The target is a type II toxin-antitoxin system RelE/ParE family toxin from Alphaproteobacteria, possibly a single domain of it.

Target sequence: MRLRYRAQALADIDAIQQYLDERSPSGAHSVVRAIYASIQLIAEHPLSYQRTDDPEIRVHAVRRYRYRIFYSVTGDTVEIVHVRHTARRPWAGEQTGGGTA

Starting nanobody, numbered sequentially along the chain: QVQLQESGGGLVQAGGSLRLSCAASGYTSSIKIMGWYRQAPGKEREFVAAIIIFGGTNYADSVKGRFTISRDNAKNTVYLQMNSLKPEDTAVYYCAAGKRLLGGYDYWGQGTQVTVSS

Backbone model:
Amino acid sequence: MRLRYRAQALADIDAIQQYLDERSPSGAHSVVRAIYASIQLIAEHPLSYQRTDDPEIRVHAVRRYRYRIFYSVTGDTVEIVHVRHTARRPWAGEQTGGGTA
Amino acid sequence: QVQLQESGGGLVQAGGSLRLSCAASGYTSSIKIMGWYRQAPGKEREFVAAIIIFGGTNYADSVKGRFTISRDNAKNTVYLQMNSLKPEDTAVYYCAAGKRLLGGYDYWGQGTQVTVSS
């Protein structure tokens, strides 16, 4: 499968990194590494994870951390749509928020 | 502070190959993305390839299928394998590194010359 990132997904990862860096730089590195490891699992098993309310969007929970990765599968391409902390506001389809809680 | 040092540039005949290296030193734990840019005489600097820490690669259309960006898992070193080189690939190649995945690059190398003769 080909792996692509929507700009929103990259922005989400940057915001997560920045937020965590202010608290623990080594912890931020570990979380970002786990997010990318989960993205690789999605690329290997793109149809194995639960659909959301949007039938085109699936969700994968990041192991050990309270993050979820939202993605779509189109043909041979996996597109990472966004990455969110589980304690944040529920996903509403299209991206509605910035990085402010 | 991060320092970037490119190596591996040189003169090669069309159809040949080169491998560029970019070693990062200093506070490298802050780096989230590394990439290659090039600038030919009289042209603007253009994107070539990028790699996100722990995976994910992106290429300019003009180099897809010919160039491969990679990262050494044990080092903060990024490589650009350039195959099927064309005279149009002649440029100074710059390594760049960013602390964020978006919003540009914070650190730049001094560049290495690649010259492809016909």

All structures and binding effects described here are computed predictions rather than measurements.

The first mutant combines I52V in CDR2 with L101F and L102Q in CDR3, and is predicted to be harmful. In the starting design, I52 rests against target Y5, L101 against target L10, I13 and D14, and L102 against target L10 and A11. Both leucines also hydrogen-bond to D14 through their backbones. The mutant has no reliable pose. Polar glutamine may suit the nonpolar L10/A11 surface poorly, but the three edits cannot be separated. The starting design remains the current lead.

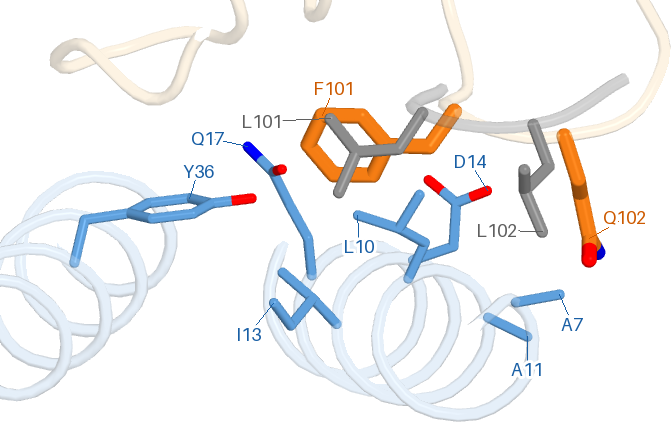
L101F and L102Q near target L10, A11, I13 and D14, with old side chains gray, new ones orange and target residues blue. These views use one predicted model apiece and draw its polar contacts as dashes; a bond that most other predictions lack is treated as absent in the text.

With K32R, I53Y and L101M, the modelled interface improves. In CDR1, K32 only grazes target Q17, whereas R32 hydrogen-bonds to it and packs against both Q17 and target V32. In CDR2, I53 hardly reaches target Y36, whereas the larger Y53 lies against V32 and Y36. M101 keeps the leucine's contacts. The pose also shifts, and binder F54 gains packing with target Y5 and I13, plus a backbone hydrogen bond to Y5. Longer reach at positions 32 and 53 plausibly helps, although the credit belongs to the set. This becomes the current lead.

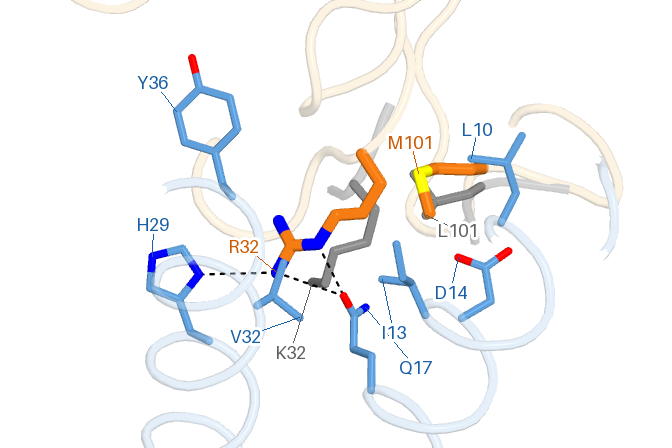
L101M and K32R near target L10, I13, D14, Q17 and V32.

S30F, F54D and M101I together bring a large predicted loss. Binder S30 has no stable contact to lose, but F54 sits among target Y5, I13, I35, Y36 and I39. Placing a charged aspartate in that hydrophobic patch is a likely reason why the model finds no dependable pose, though the other edits may contribute.

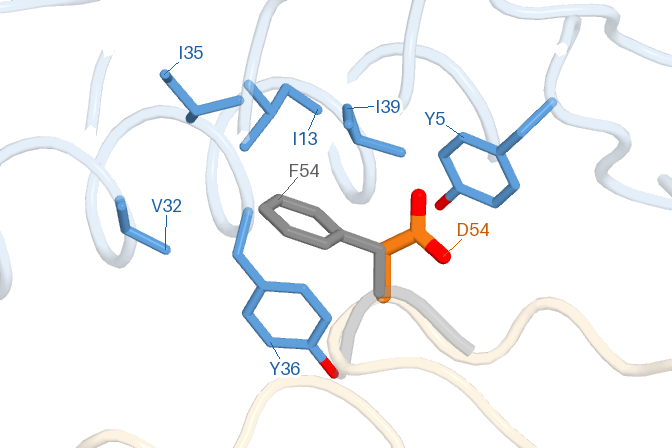
F54D, overlaid on the lead's pose, near target Y5, I13, Y36 and I39.

The mutant with F54L, G56P and M101V is strongly disfavored by the calculation. Leucine is hydrophobic but lacks the broad ring of F54, proline restricts the backbone where G56 skims target Y5, and valine shortens the side chain facing target L10 and I13. Any of these could explain the failure to settle on the target.

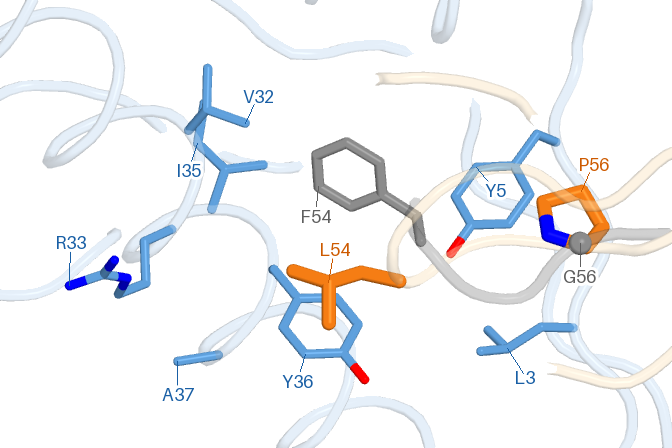
F54L and G56P, overlaid on the lead's pose, near target Y5, I35 and Y36.

G56V alone makes the nanobody much less likely to bind, by the model. The light touch on target Y5 gives way to an uncertain placement of the whole binder. A branched side chain may crowd this spot or strain the CDR2 turn.

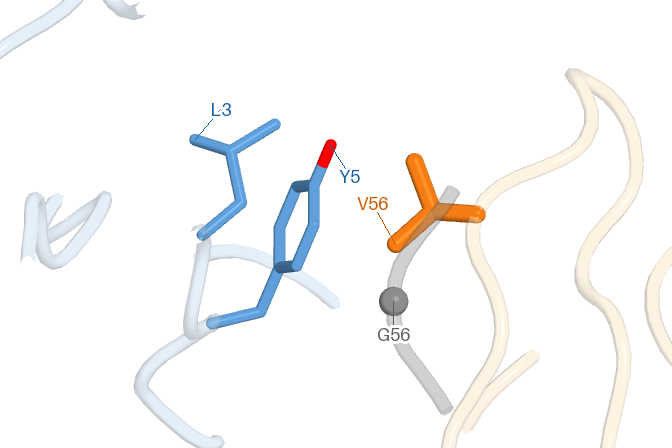
G56V beside target L3 and Y5.

F54A, G55P and G56E are predicted to be very harmful as a group. They remove the ring from the hydrophobic patch, stiffen the loop and add a charge near target Y5. No credible complex emerges, and the blame cannot be divided.

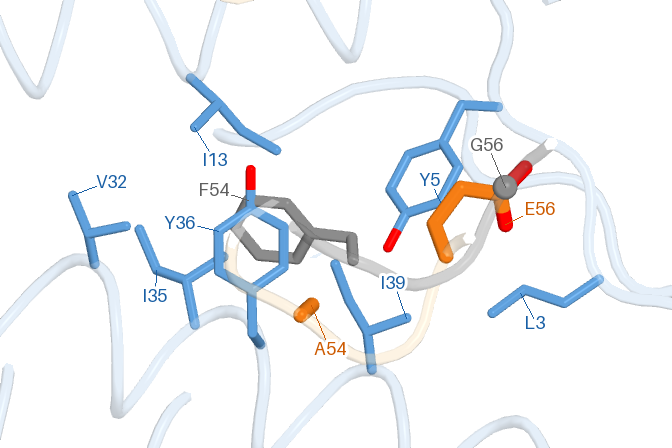
F54A and G56E near target Y5, I13, Y36 and I39.

G55M gives a large predicted loss. Binder G55 makes no lasting target contact, so lost packing does not explain why the pose becomes unreliable. Glycine adopts backbone angles that other residues find costly, and the turn next to F54 may need that freedom.

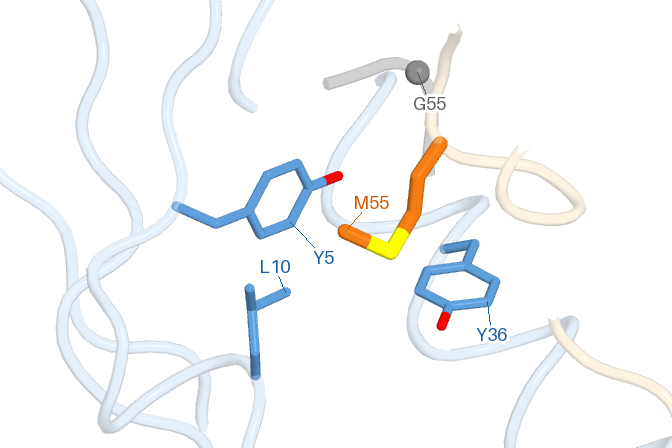
G55M near target Y5, L10 and Y36.

With Y53I, the modelled interface deteriorates sharply. This edit restores the starting residue, removing the ring that lies against target V32 and Y36, and leaves no well-defined pose. It isolates one of the earlier edits and suggests that the current lead depends on tyrosine's reach and flat surface.

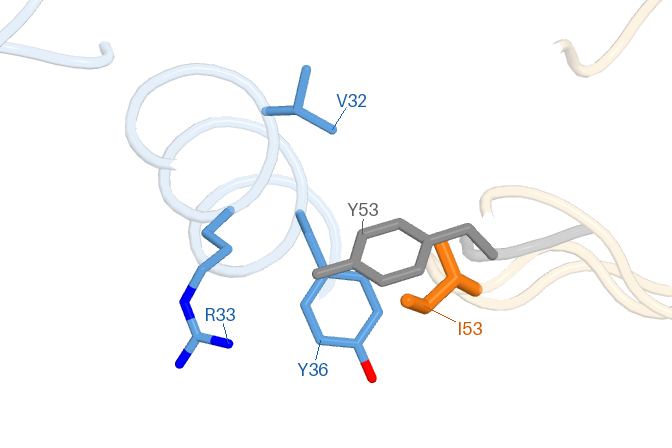
Y53I near target V32, R33 and Y36.

L102M is predicted to be harmless, though no better. Methionine covers target L10 and A11 as leucine does, and the backbone hydrogen bond to D14 persists. Either medium-sized nonpolar side chain seems adequate, and the current lead keeps leucine.

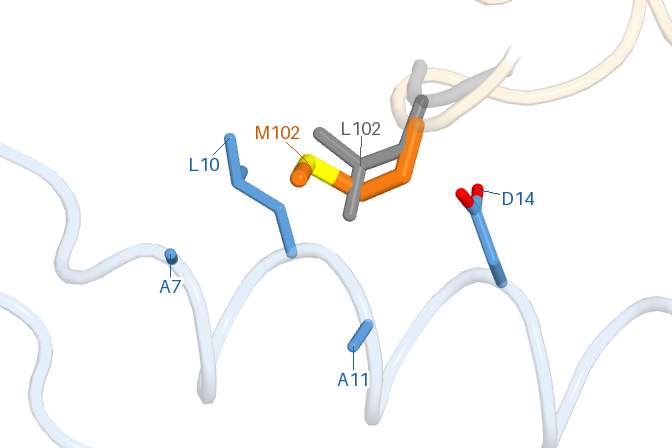
L102M near target A7, L10, A11 and D14.

F54V is disfavored by the calculation. Valine still touches target Y5 and Y36, but loses I13, I35, I39 and the backbone hydrogen bond to Y5. Since both residues are nonpolar, this single edit suggests that size and shape matter here as well as hydrophobicity.

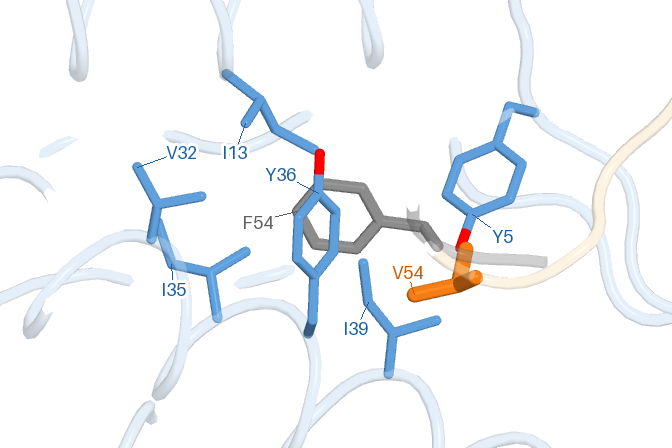
F54V near target Y5, I13, I35, Y36 and I39.

Combining F54N, R100M and L102I produces a severe predicted loss. Asparagine puts a small polar group in the hydrophobic patch. Methionine cannot form the salt bridge from binder R100 to target D21, and isoleucine changes the shape presented to target L10 and A11. The binder has no trustworthy placement, so the individual costs are unknown.

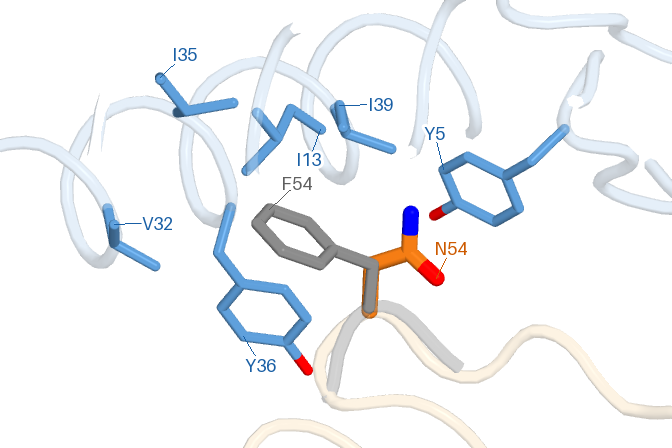
F54N, overlaid on the lead's pose, near target Y5, I13, Y36 and I39.

S29G in CDR1 is predicted to be neutral. Serine and glycine both only brush target H29, so the hydroxyl appears to add little in this design. The current lead retains serine.

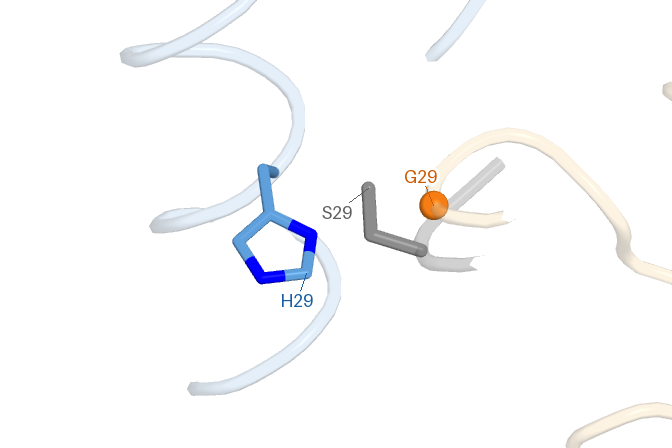
S29G beside target H29.

G56A is predicted to be helpful. Its added methyl group turns a glancing contact with target Y5 into steady packing. Together with the valine result, this suggests that the position accommodates a small side chain but not a branched one. The mutant becomes the current lead.

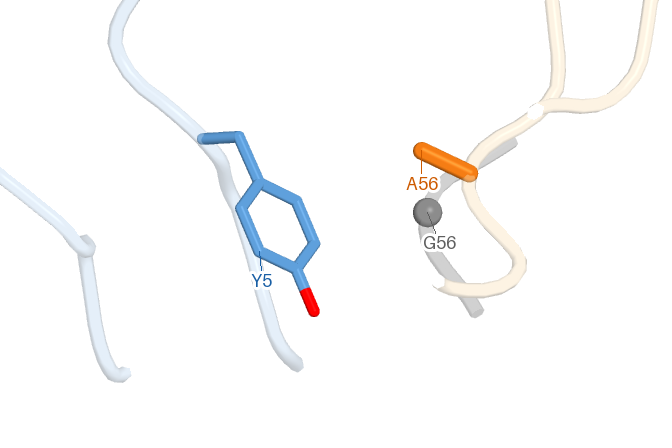
G56A beside target Y5.

M101F is favored by the calculation and is carried forward. Phenylalanine meets the same target residues, L10, I13 and D14, and keeps the backbone hydrogen bond to D14. Elsewhere, binder F54 gains contact with L10, and binder S29 forms a backbone hydrogen bond to target H29. The rigid ring may seat the nanobody more snugly. Phenylalanine here was also part of the first mutant, which shows how a group's result can hide a useful residue.

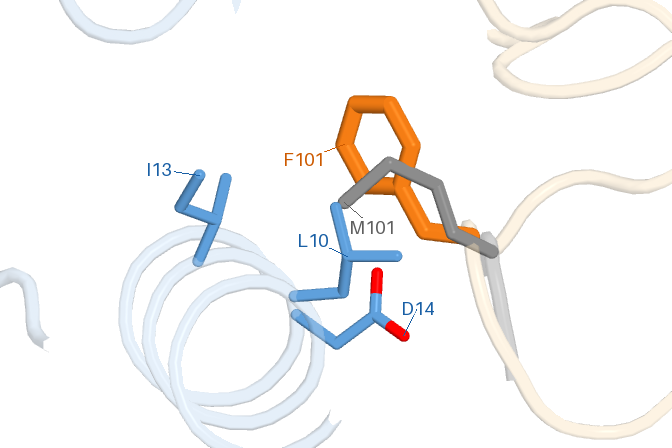
M101F against target L10, I13 and D14.

L102R leaves the nanobody far less likely to bind, by the model. Leucine's packing on target L10 and A11 is lost, and no convincing pose remains. Although acidic D14 is close, this position bonds to it through the backbone. The side chain faces a nonpolar surface that probably suits methionine or leucine much better than a charge.

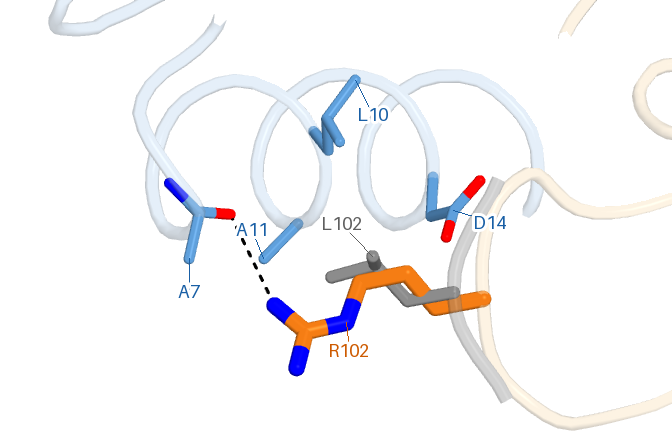
L102R near target A7, L10, A11 and D14.

With S29G, I52S and F54L, the modelled interface deteriorates greatly, and the binder's position becomes uncertain. Binder S29 now packs against target H29, so its earlier tolerance of glycine may no longer apply. I52S removes a nonpolar contact with target Y5, while F54L shrinks the side chain spanning the hydrophobic patch. All three could contribute.

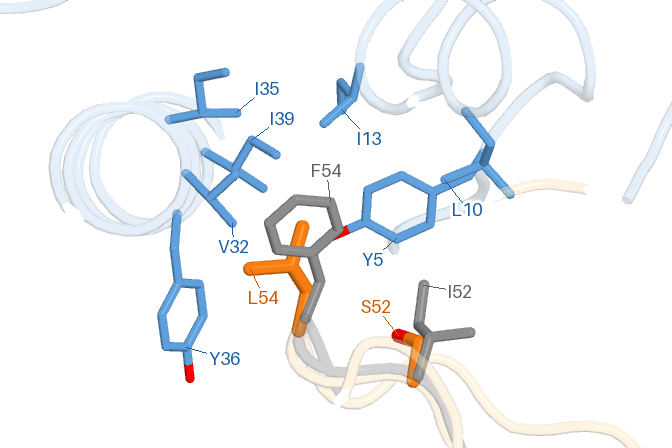
F54L and I52S, overlaid on the lead's pose, near target Y5, L10, I13 and Y36.

The CDR1 edits Y27G, S29I and S30N yield a predicted gain. G27 gives up a faint contact with target P25. I29 keeps the packing and backbone hydrogen bond to target H29, while N30 comes within grazing distance of target Q17, D21 and H29. Binder Y53 also reaches H29, though F54 loses target I35. A better fit around the histidine may account for the gain, but no single edit can be credited. This mutant becomes the current lead.

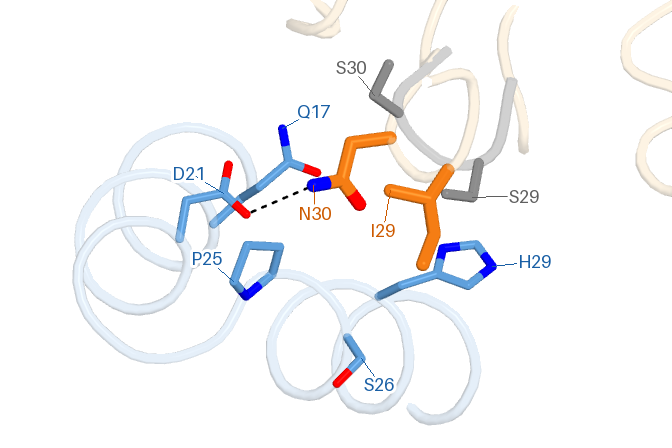
S29I and S30N near target Q17, D21, P25 and H29.

I29V, Y53K and F54I are heavily disfavored by the calculation. Valine trims the side chain at target H29, and the other edits remove both CDR2 rings that contact target V32 and Y36. The absence of a reliable pose is consistent with the earlier single edits at positions 53 and 54.

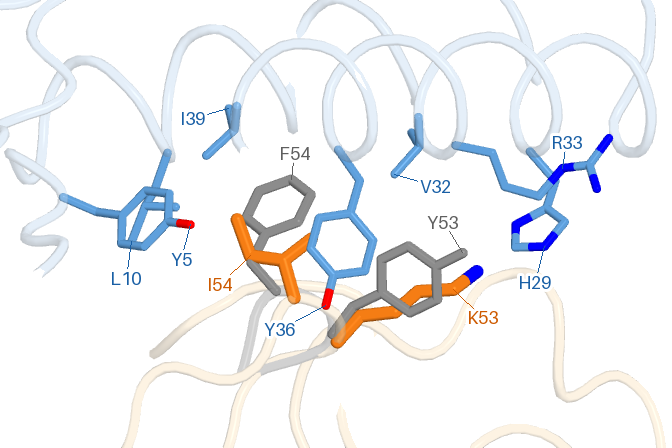
F54I and Y53K, overlaid on the lead's pose, near target Y5, H29, V32 and Y36.

I52T, Y53W and L102Y bring a major predicted loss, with no settled pose. By now I52 only skims target Y5 and L10. Tryptophan may be too bulky against target H29, V32 and Y36, or tyrosine too large against L10 and A11, but neither is tested alone.

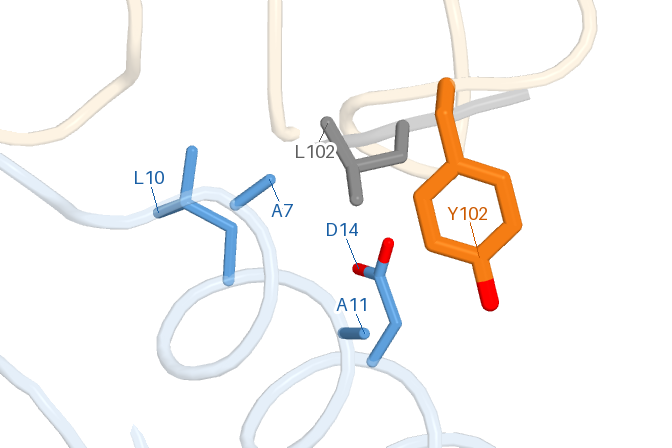
L102Y, overlaid on the lead's pose, near target A7, L10, A11 and D14.

The best design carries Y27G, S29I, S30N, K32R, I53Y, G56A and L101F relative to the start. It has a confidently modelled interface and is predicted to be far more likely to bind.

Final sequence: QVQLQESGGGLVQAGGSLRLSCAASGGTINIRIMGWYRQAPGKEREFVAAIIYFGATNYADSVKGRFTISRDNAKNTVYLQMNSLKPEDTAVYYCAAGKRFLGGYDYWGQGTQVTVSS

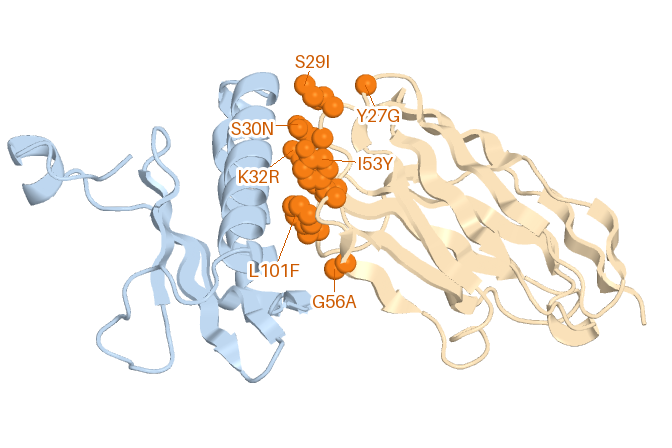
The final complex, with the target pale blue, the binder pale orange and side chains that differ from the start as orange spheres.

Against this target, the predictions favor aromatic side chains on the hydrophobic face formed by two helices and the strand residue Y5. Binder F54 spans target Y5, L10, I13, V32, Y36 and I39. Binder Y53 covers target H29, V32 and Y36, and F101 lies against target L10, I13 and D14. Around them, the model prefers glycine at binder position 55, alanine at 56, and leucine or methionine at 102.

Polar contacts border this core. The backbones of binder residues 101 and 102 hydrogen-bond to target D14, that of K99 to target Q17, and that of I29 to target H29. Binder R32 reaches both Q17 and H29, although its benefit is never tested alone.

The calculations argue against replacing the rings at 53 and 54 with smaller aliphatic groups, adding bulk at 55, going from alanine's size to valine's at 56, or placing arginine at 102.